# Mutating a minibinder against a Pirellulaceae signal peptide and transmembrane protein

The target was a signal peptide and transmembrane protein from Pirellulaceae, possibly a single domain of it.

Target sequence: MSQASRAFQNSQGGPTLRSVPVSTQNTETPPYASALPAEMPPMMFQLRLNDGRWLSYSYSDVREIESRDAGQIKLTVFAASRTLITIEGRNLRELATLFGMASVRWLEEADPRGRRRPESSAEIMKINVETAQAA

Starting binder: DPESYLDPEDARYMRRFFRFLRTAAERNRENARRLRERFSEWMESVLGDNPDLLRRLQEVLDALVRGEDPEEVEREFDAILQ

Co-folded model of the target and the binder:
């Protein structure tokens, strides 16, 4: 009947088990890099798109950071033109926090042909960049 | 003043950050406050042994974010880093 998780099958106390499953020690390298608080903070962040473009933006131009649950982050950036960056994926709550701390150095859009990441890992499935008055 | 001595590479970075923060404050003061707070965390790690220098730099950056005279604030910032 219960083939869901061995952690719950090992529970002798039943409903009091609230700890994180043992698989938490198996961490995948996230598709982004960030600065630690003691490191020099970045002044810019870079979007690495799966079409090969690398786009850099200054944190000084960021007007608004909005996140919807763990699956979407929107950045409004007033660089040379108004730019809306939409980052979609899963398990992105930490990334959103790091953007709010101006700590993200770069983030990378997944290759649609690439290997899938574990279910608990952060994954950036799409980065959409909409620029007002784009030429 | 030996207590205000700062590694030259850190001083160069702080000057670049000052100009960056000035730009941020001209565009969006709330964003500039967030950036200043993040920079303060790094400053505490670099200047933890020199609390007077840390306090003086933080006061100057706060003045910048509040929109005080940027040329006067910049001169004060440079004087502190000397």
């Amino acid at each position: 009947m219960s083939q869901a998780s061995r952690a719950f099958q090992n529970s002798q106390g039943g409903p009091t088990l609230r700890s994180v499953p043992v698989s938490t020690q198996n961490t995948e390298t996230p598709p982004y890099a960030s600065a630690l608080p003691a490191e020099m903070p970045p002044m810019m962040f870079q979007l690495r798109l799966n079409d090969g473009r690398w786009l850099s933006y200054s944190y000084s131009d960021v007007r608004e950071i909005e996140s919807r649950d763990a699956g979407q982050i929107k950045l409004t950036v007033f660089a040379a033109s108004r730019t809306l960056i939409t980052i979609e994926g899963r398990n992105l709550r930490e990334l959103a926090t790091l953007f709010g701390m101006a700590s993200v150095r770069w983030l990378e859009e997944a290759d649609p042909r690439g290997r899938r990441r574990p279910e608990s890992s952060a994954e950036i499935m799409k980065i959409n960049v909409e620029t007002a008055q784009a030429a | 003043d030996p207590e205000s001595y700062l590694d030259p590479e850190d001083a160069r970075y702080m000057r670049r950050f000052f100009r960056f923060l000035r730009t941020a404050a001209e565009r969006n003061r709330e964003n500039a406050r967030r950036l200043r707070e993040r920079f303060s965390e790094w400053m505490e790690s670099v200047l933890g042994d020199n609390p007077d220098l840390l306090r003086r730099l933080q006061e100057v950056l706060d003045a910048l974010v509040r929109g005080e005279d940027p040329e006067e604030v910049e001169r004060e910032f440079d004087a502190i880093l000397q």

Every structure here, and every gain, loss or tie, was computed rather than measured.

## Trial 1: R38L

R38L came out behind the starting binder in the prediction. From the binder's second helix, R38 had hydrogen-bonded to the target's backbone at L36, P37 and M101 and to S103, while resting against P41 and M101. Leucine kept only the M101 contact. Binder F39 gained a contact with target P41, but binder W42 and S45 lost theirs with target E39 and A38, respectively. A leucine side chain cannot donate hydrogen bonds, which probably explains the setback. The starting binder remained the parent sequence.

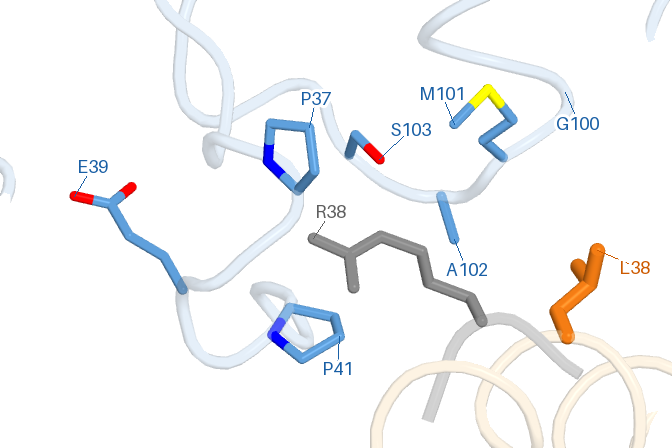
R38L near target P37, P41, M101 and S103, with the old side chain in gray, the new one in orange and target residues in blue. In every panel, a dashed line is a polar contact in that particular model; a bond that most other predictions lack is treated as absent in the text.

## Trial 2: R16A and E41Q

Together, R16A and E41Q came out ahead in the prediction. In the first helix, R16 had lain against target M43, which the shorter alanine only grazed. In the second, binder residue 41 brushed target P37 as either glutamate or glutamine. These contacts do not explain the gain, and neither mutation can be credited alone. Both entered the parent sequence.

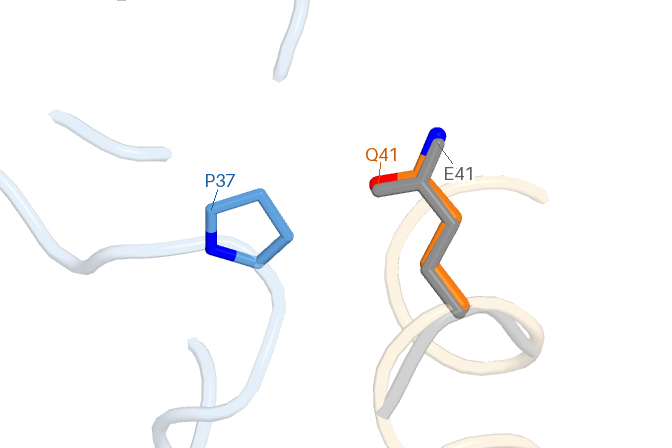
E41Q beside target P37.

## Trial 3: F20N and R27N

The prediction put F20N with R27N behind the parent sequence. F20, in the first helix, had nestled against target M43, Y59 and S60. Asparagine replaced that packing with hydrogen bonds to S58 and S60. Further along the helix, R27 gave up its salt bridge to target D61, and N27 made a backbone hydrogen bond with target R63. Binder A16 settled against target M43. The new polar contacts may have been poor compensation for losing a ring, although this pair could not separate the two effects. Neither mutation was kept.

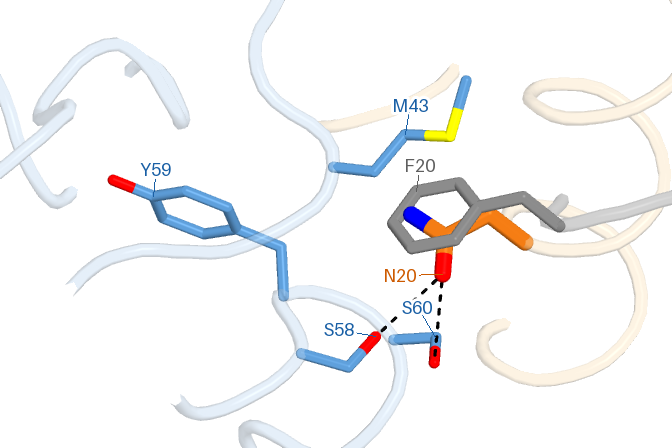
F20N among target M43, S58, Y59 and S60.

## Trial 4: E59D

E59D finished about level with the parent sequence and was not adopted. This position in the binder's third helix had no lasting target contact with either residue, so shortening the acidic side chain left the interface little to respond to.

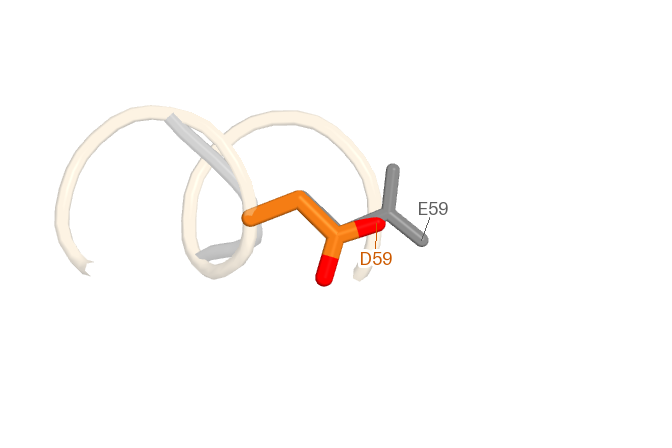
E59D, with no target residue near enough to draw.

## Trial 5: Y13F and A24L

Combining Y13F and A24L left the design far behind in the prediction. Both sites lie in the first helix. Y13 had lain against target M40, P41 and M43 and hydrogen-bonded to the P41 backbone, while A24 had sat against target S60. The variant could not be placed reliably on the target, so its contacts were unknown. Removing the tyrosine hydroxyl may have cost a hydrogen bond, and leucine may have crowded S60. Either could have been responsible, and both were discarded.

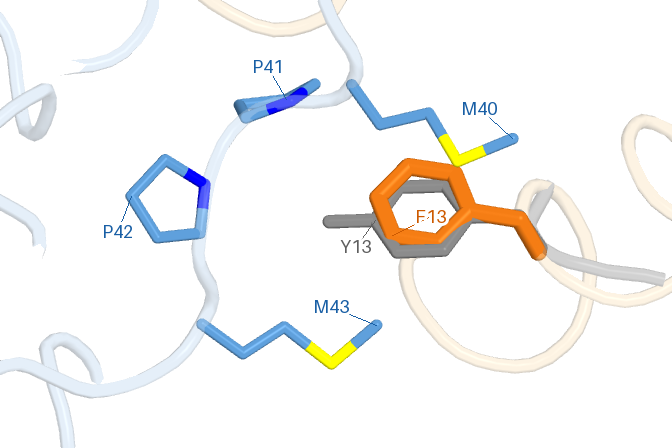
Y13F overlaid on the earlier design's pose, near target M40, P41, P42 and M43.

## Trial 6: R27G

With R27G, the prediction was essentially a tie. The salt bridge to target D61 disappeared, and glycine made a backbone hydrogen bond with target R63. The salt bridge therefore seemed dispensable, perhaps because exposed charges interact well with water too. This also pointed to F20N as the likelier cause of the loss in trial 3. The parent sequence retained R27.

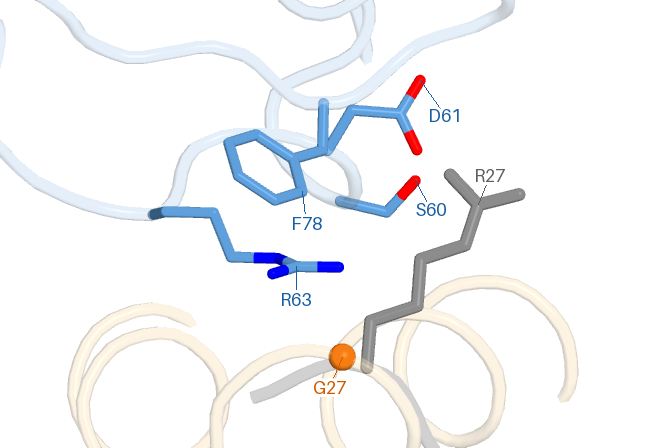
R27G near target S60, D61, R63 and F78.

## Trial 7: T23K

T23K came out neither ahead nor behind. T23, in the first helix, had only skimmed target S60, and lysine skimmed both S60 and D61. A positive charge near an aspartate might look useful, but no salt bridge appeared. Threonine stayed.

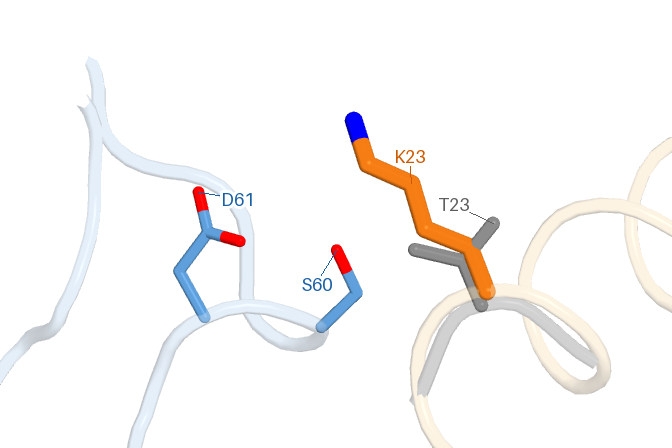
T23K beside target S60 and D61.

## Trial 8: F20H

F20H came out far ahead in the prediction. Histidine lay against the same target residues as phenylalanine had, M43, Y59 and S60, and binder R34 gained a contact with target I65. A smaller, more polar ring may suit a patch that mixes a methionine and a tyrosine with a serine. Unlike the asparagine of trial 3, it preserved the packing. The contacts alone did not account for so large a gain, however. H20 joined the parent sequence.

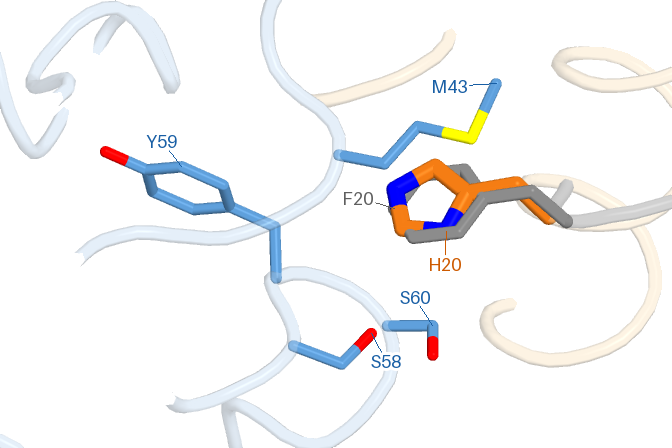
F20H among target M43, S58, Y59 and S60.

## Trial 9: L35F

The prediction placed L35F far behind the new parent sequence. L35, in the second helix, had rested against target Y59, and with phenylalanine there, no dependable binding arrangement emerged. Both side chains are hydrophobic, so shape was the likelier problem: a larger, rigid ring may not fit the space that leucine filled. Leucine was retained.

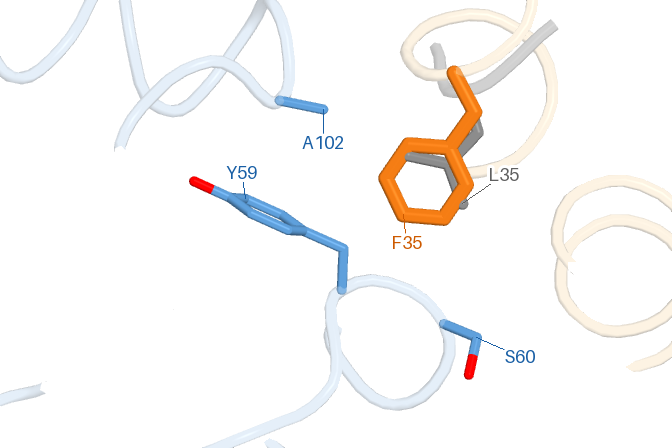
L35F near target Y59, S60 and A102.

## Trial 10: A24Q

A24Q also fell far behind in the prediction. Alanine had fitted against target S60, whereas the glutamine variant's position on the target was uncertain. Both polar glutamine and, in trial 5, nonpolar leucine had now accompanied a large loss, suggesting that there was room here only for a small residue. It also meant that A24L might have sufficed to cause that earlier result, leaving the effect of Y13F unresolved. A24 stayed.

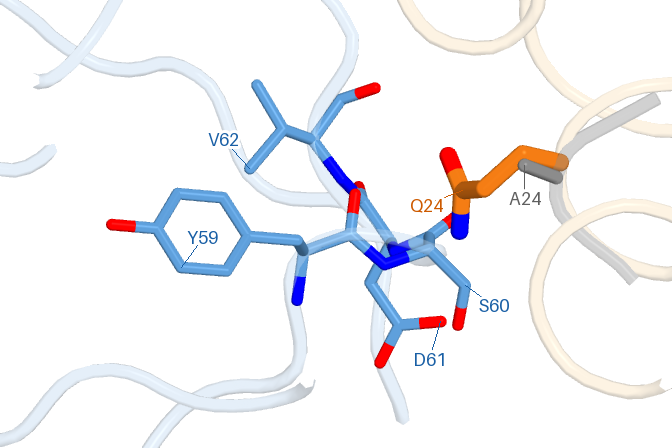
A24Q overlaid on the earlier design's pose, near target Y59, S60, D61 and V62.

## Trial 11: D7S and A16E

D7S with A16E roughly matched the parent sequence. Binder residue 7, in a loop, held no persistent target contact before or after. At position 16, glutamate only grazed target M43, as alanine had. Both charge changes apparently fell outside the core of the interface, and neither was carried forward.

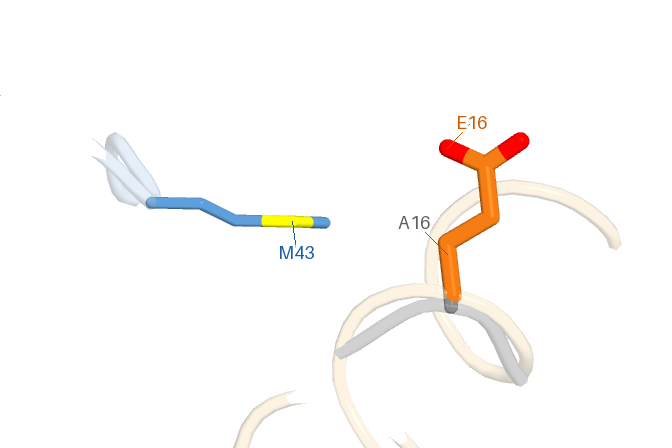
A16E beside target M43.

## Trial 12: F17Y

F17Y moved the design ahead in the prediction. Both rings, projecting from the first helix, lay against target P41 and M43, while binder E9 lost a contact with target M40. Tyrosine preserves the aromatic surface and adds a hydroxyl that might be comfortable at a partly exposed edge. No new hydrogen bond to the target appeared, so the reason for the gain remained uncertain. Y17 became part of the parent sequence.

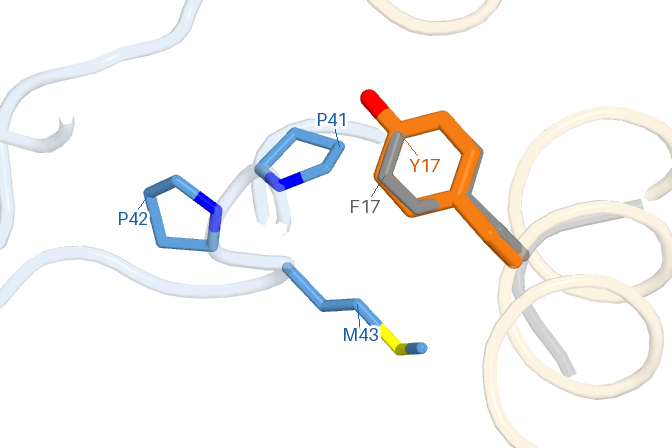
F17Y near target P41, P42 and M43.

## Trial 13: T23K

Tried on the updated parent sequence, T23K again came out about even. Threonine now sat against target S60, while lysine made only glancing contact with it. Loosening that contact seemed to matter little, and T23 remained.

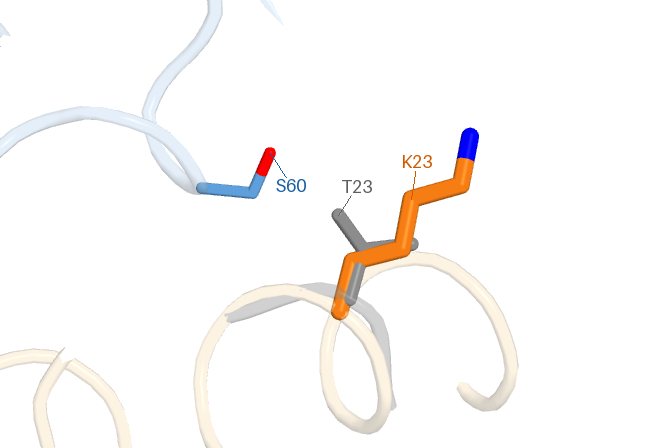
T23K beside target S60.

## Trial 14: R56Q

The prediction scarcely distinguished R56Q from the parent sequence. Neither arginine nor glutamine at this third-helix position engaged the target consistently, so the charge probably had little role at the interface. The mutation was set aside.

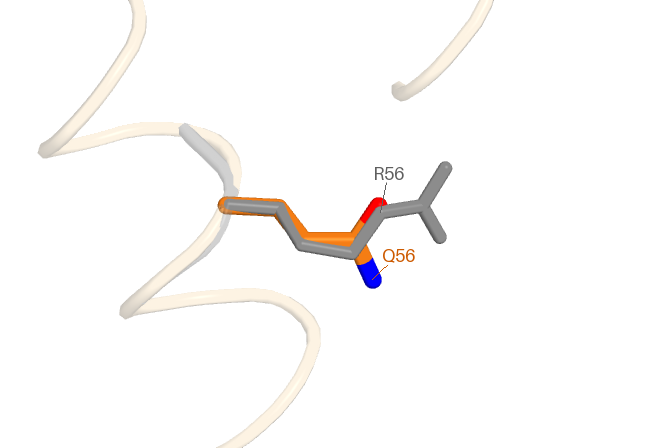
R56Q, with no target residue close enough to show.

## Trial 15: R55Q

R55Q likewise ended level and was not kept. Like its neighbor in the third helix, this position made no sustained target contact with or without its positive charge.

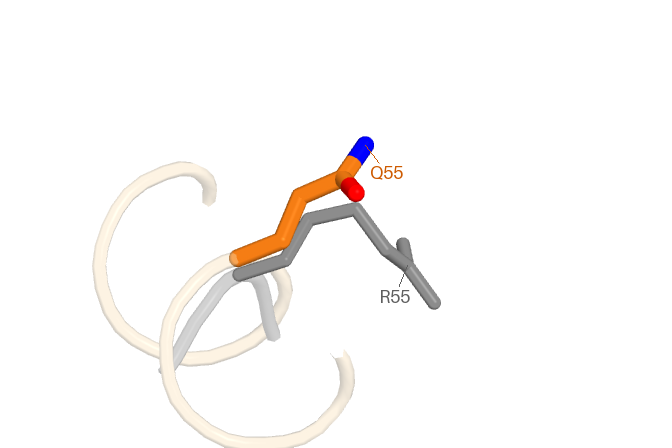
R55Q, with no target residue within drawing range.

## Trial 16: R27Q and R38I

R27Q paired with R38I came out behind in the prediction. R27 had formed a salt bridge with target D61 and a hydrogen bond to the target's F78 backbone; glutamine managed only a hydrogen bond to D61. R38 had hydrogen-bonded to the target's backbone at L36, P37 and E39 and to S103, and lain against P37, P41 and M101. Isoleucine retained only the packing with P41 and M101. Binder R34 also lost its contact with target I65.

Since R27G had been tolerated and R38L had not, R38I was the likelier cause, though it was not tested alone. Both arginines stayed.

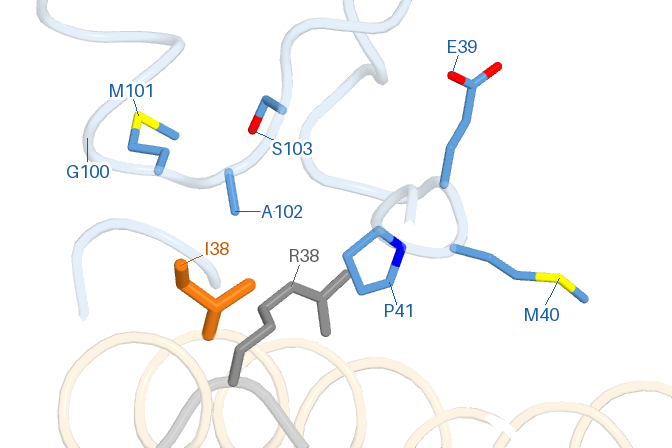
R38I near target E39, M40, P41, M101 and S103.

## Trial 17: D1S

D1S made no appreciable difference to the prediction. The binder's first residue, in a loop, had no stable target contact as aspartate or serine, and the parent sequence was left unchanged.

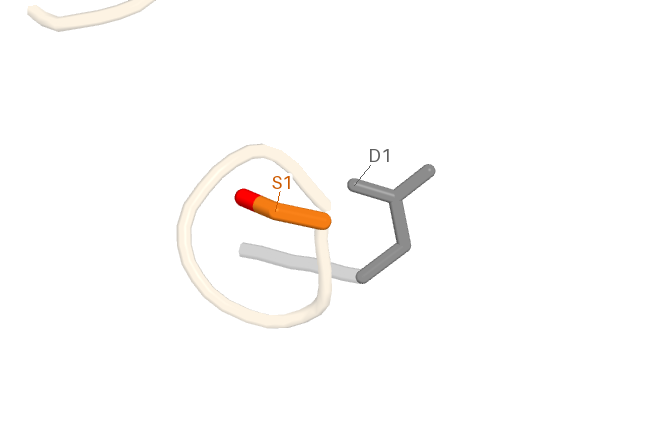
D1S, with no target residue near enough to appear.

## The final design

The best design was the one from trial 12, carrying R16A, F17Y, F20H and E41Q. It came out far ahead of the starting binder in the prediction, with a confidently modelled interface.

Final binder: DPESYLDPEDARYMRAYFRHLRTAAERNRENARRLRERFSQWMESVLGDNPDLLRRLQEVLDALVRGEDPEEVEREFDAILQ

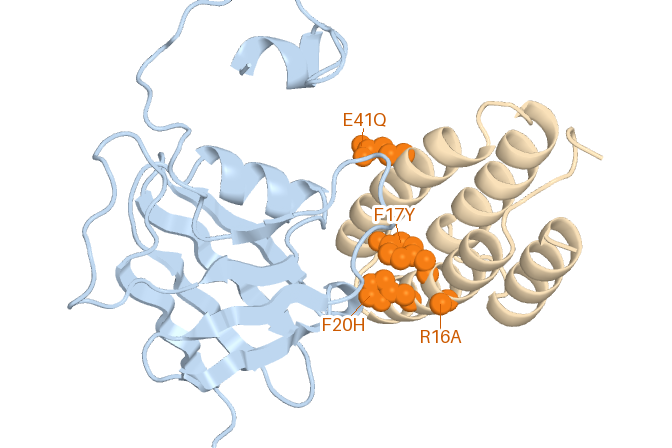
The final complex, with the target in pale blue, the binder in pale orange and the side chains that differ from the start as orange spheres.

## What this target wants from a binder

The predictions favor rings along the binder's first helix: Y13 and Y17 against target P41 and M43, and H20 against target M43, Y59 and S60. Tyrosine at 17 and especially histidine at 20 were preferred to phenylalanine, suggesting that these sites suit rings with some polarity. Y13 also hydrogen-bonded to the target's backbone, though its importance was never isolated.

In the second helix, they favor arginine at 38, which combined packing with hydrogen bonds to the target's loops, and leucine at 35 against target Y59. Binder N31, R34, W42 and S45 also contributed to the modelled interface but were not varied.

The changes to avoid, according to the predictions, are a larger side chain at binder position 24, phenylalanine at 35, a purely hydrophobic replacement for R38 and, probably, loss of the ring at 20. Changing the charge at 23 or 27, or mutating binder residues that lacked steady target contacts, offered no clear predicted benefit when tested alone.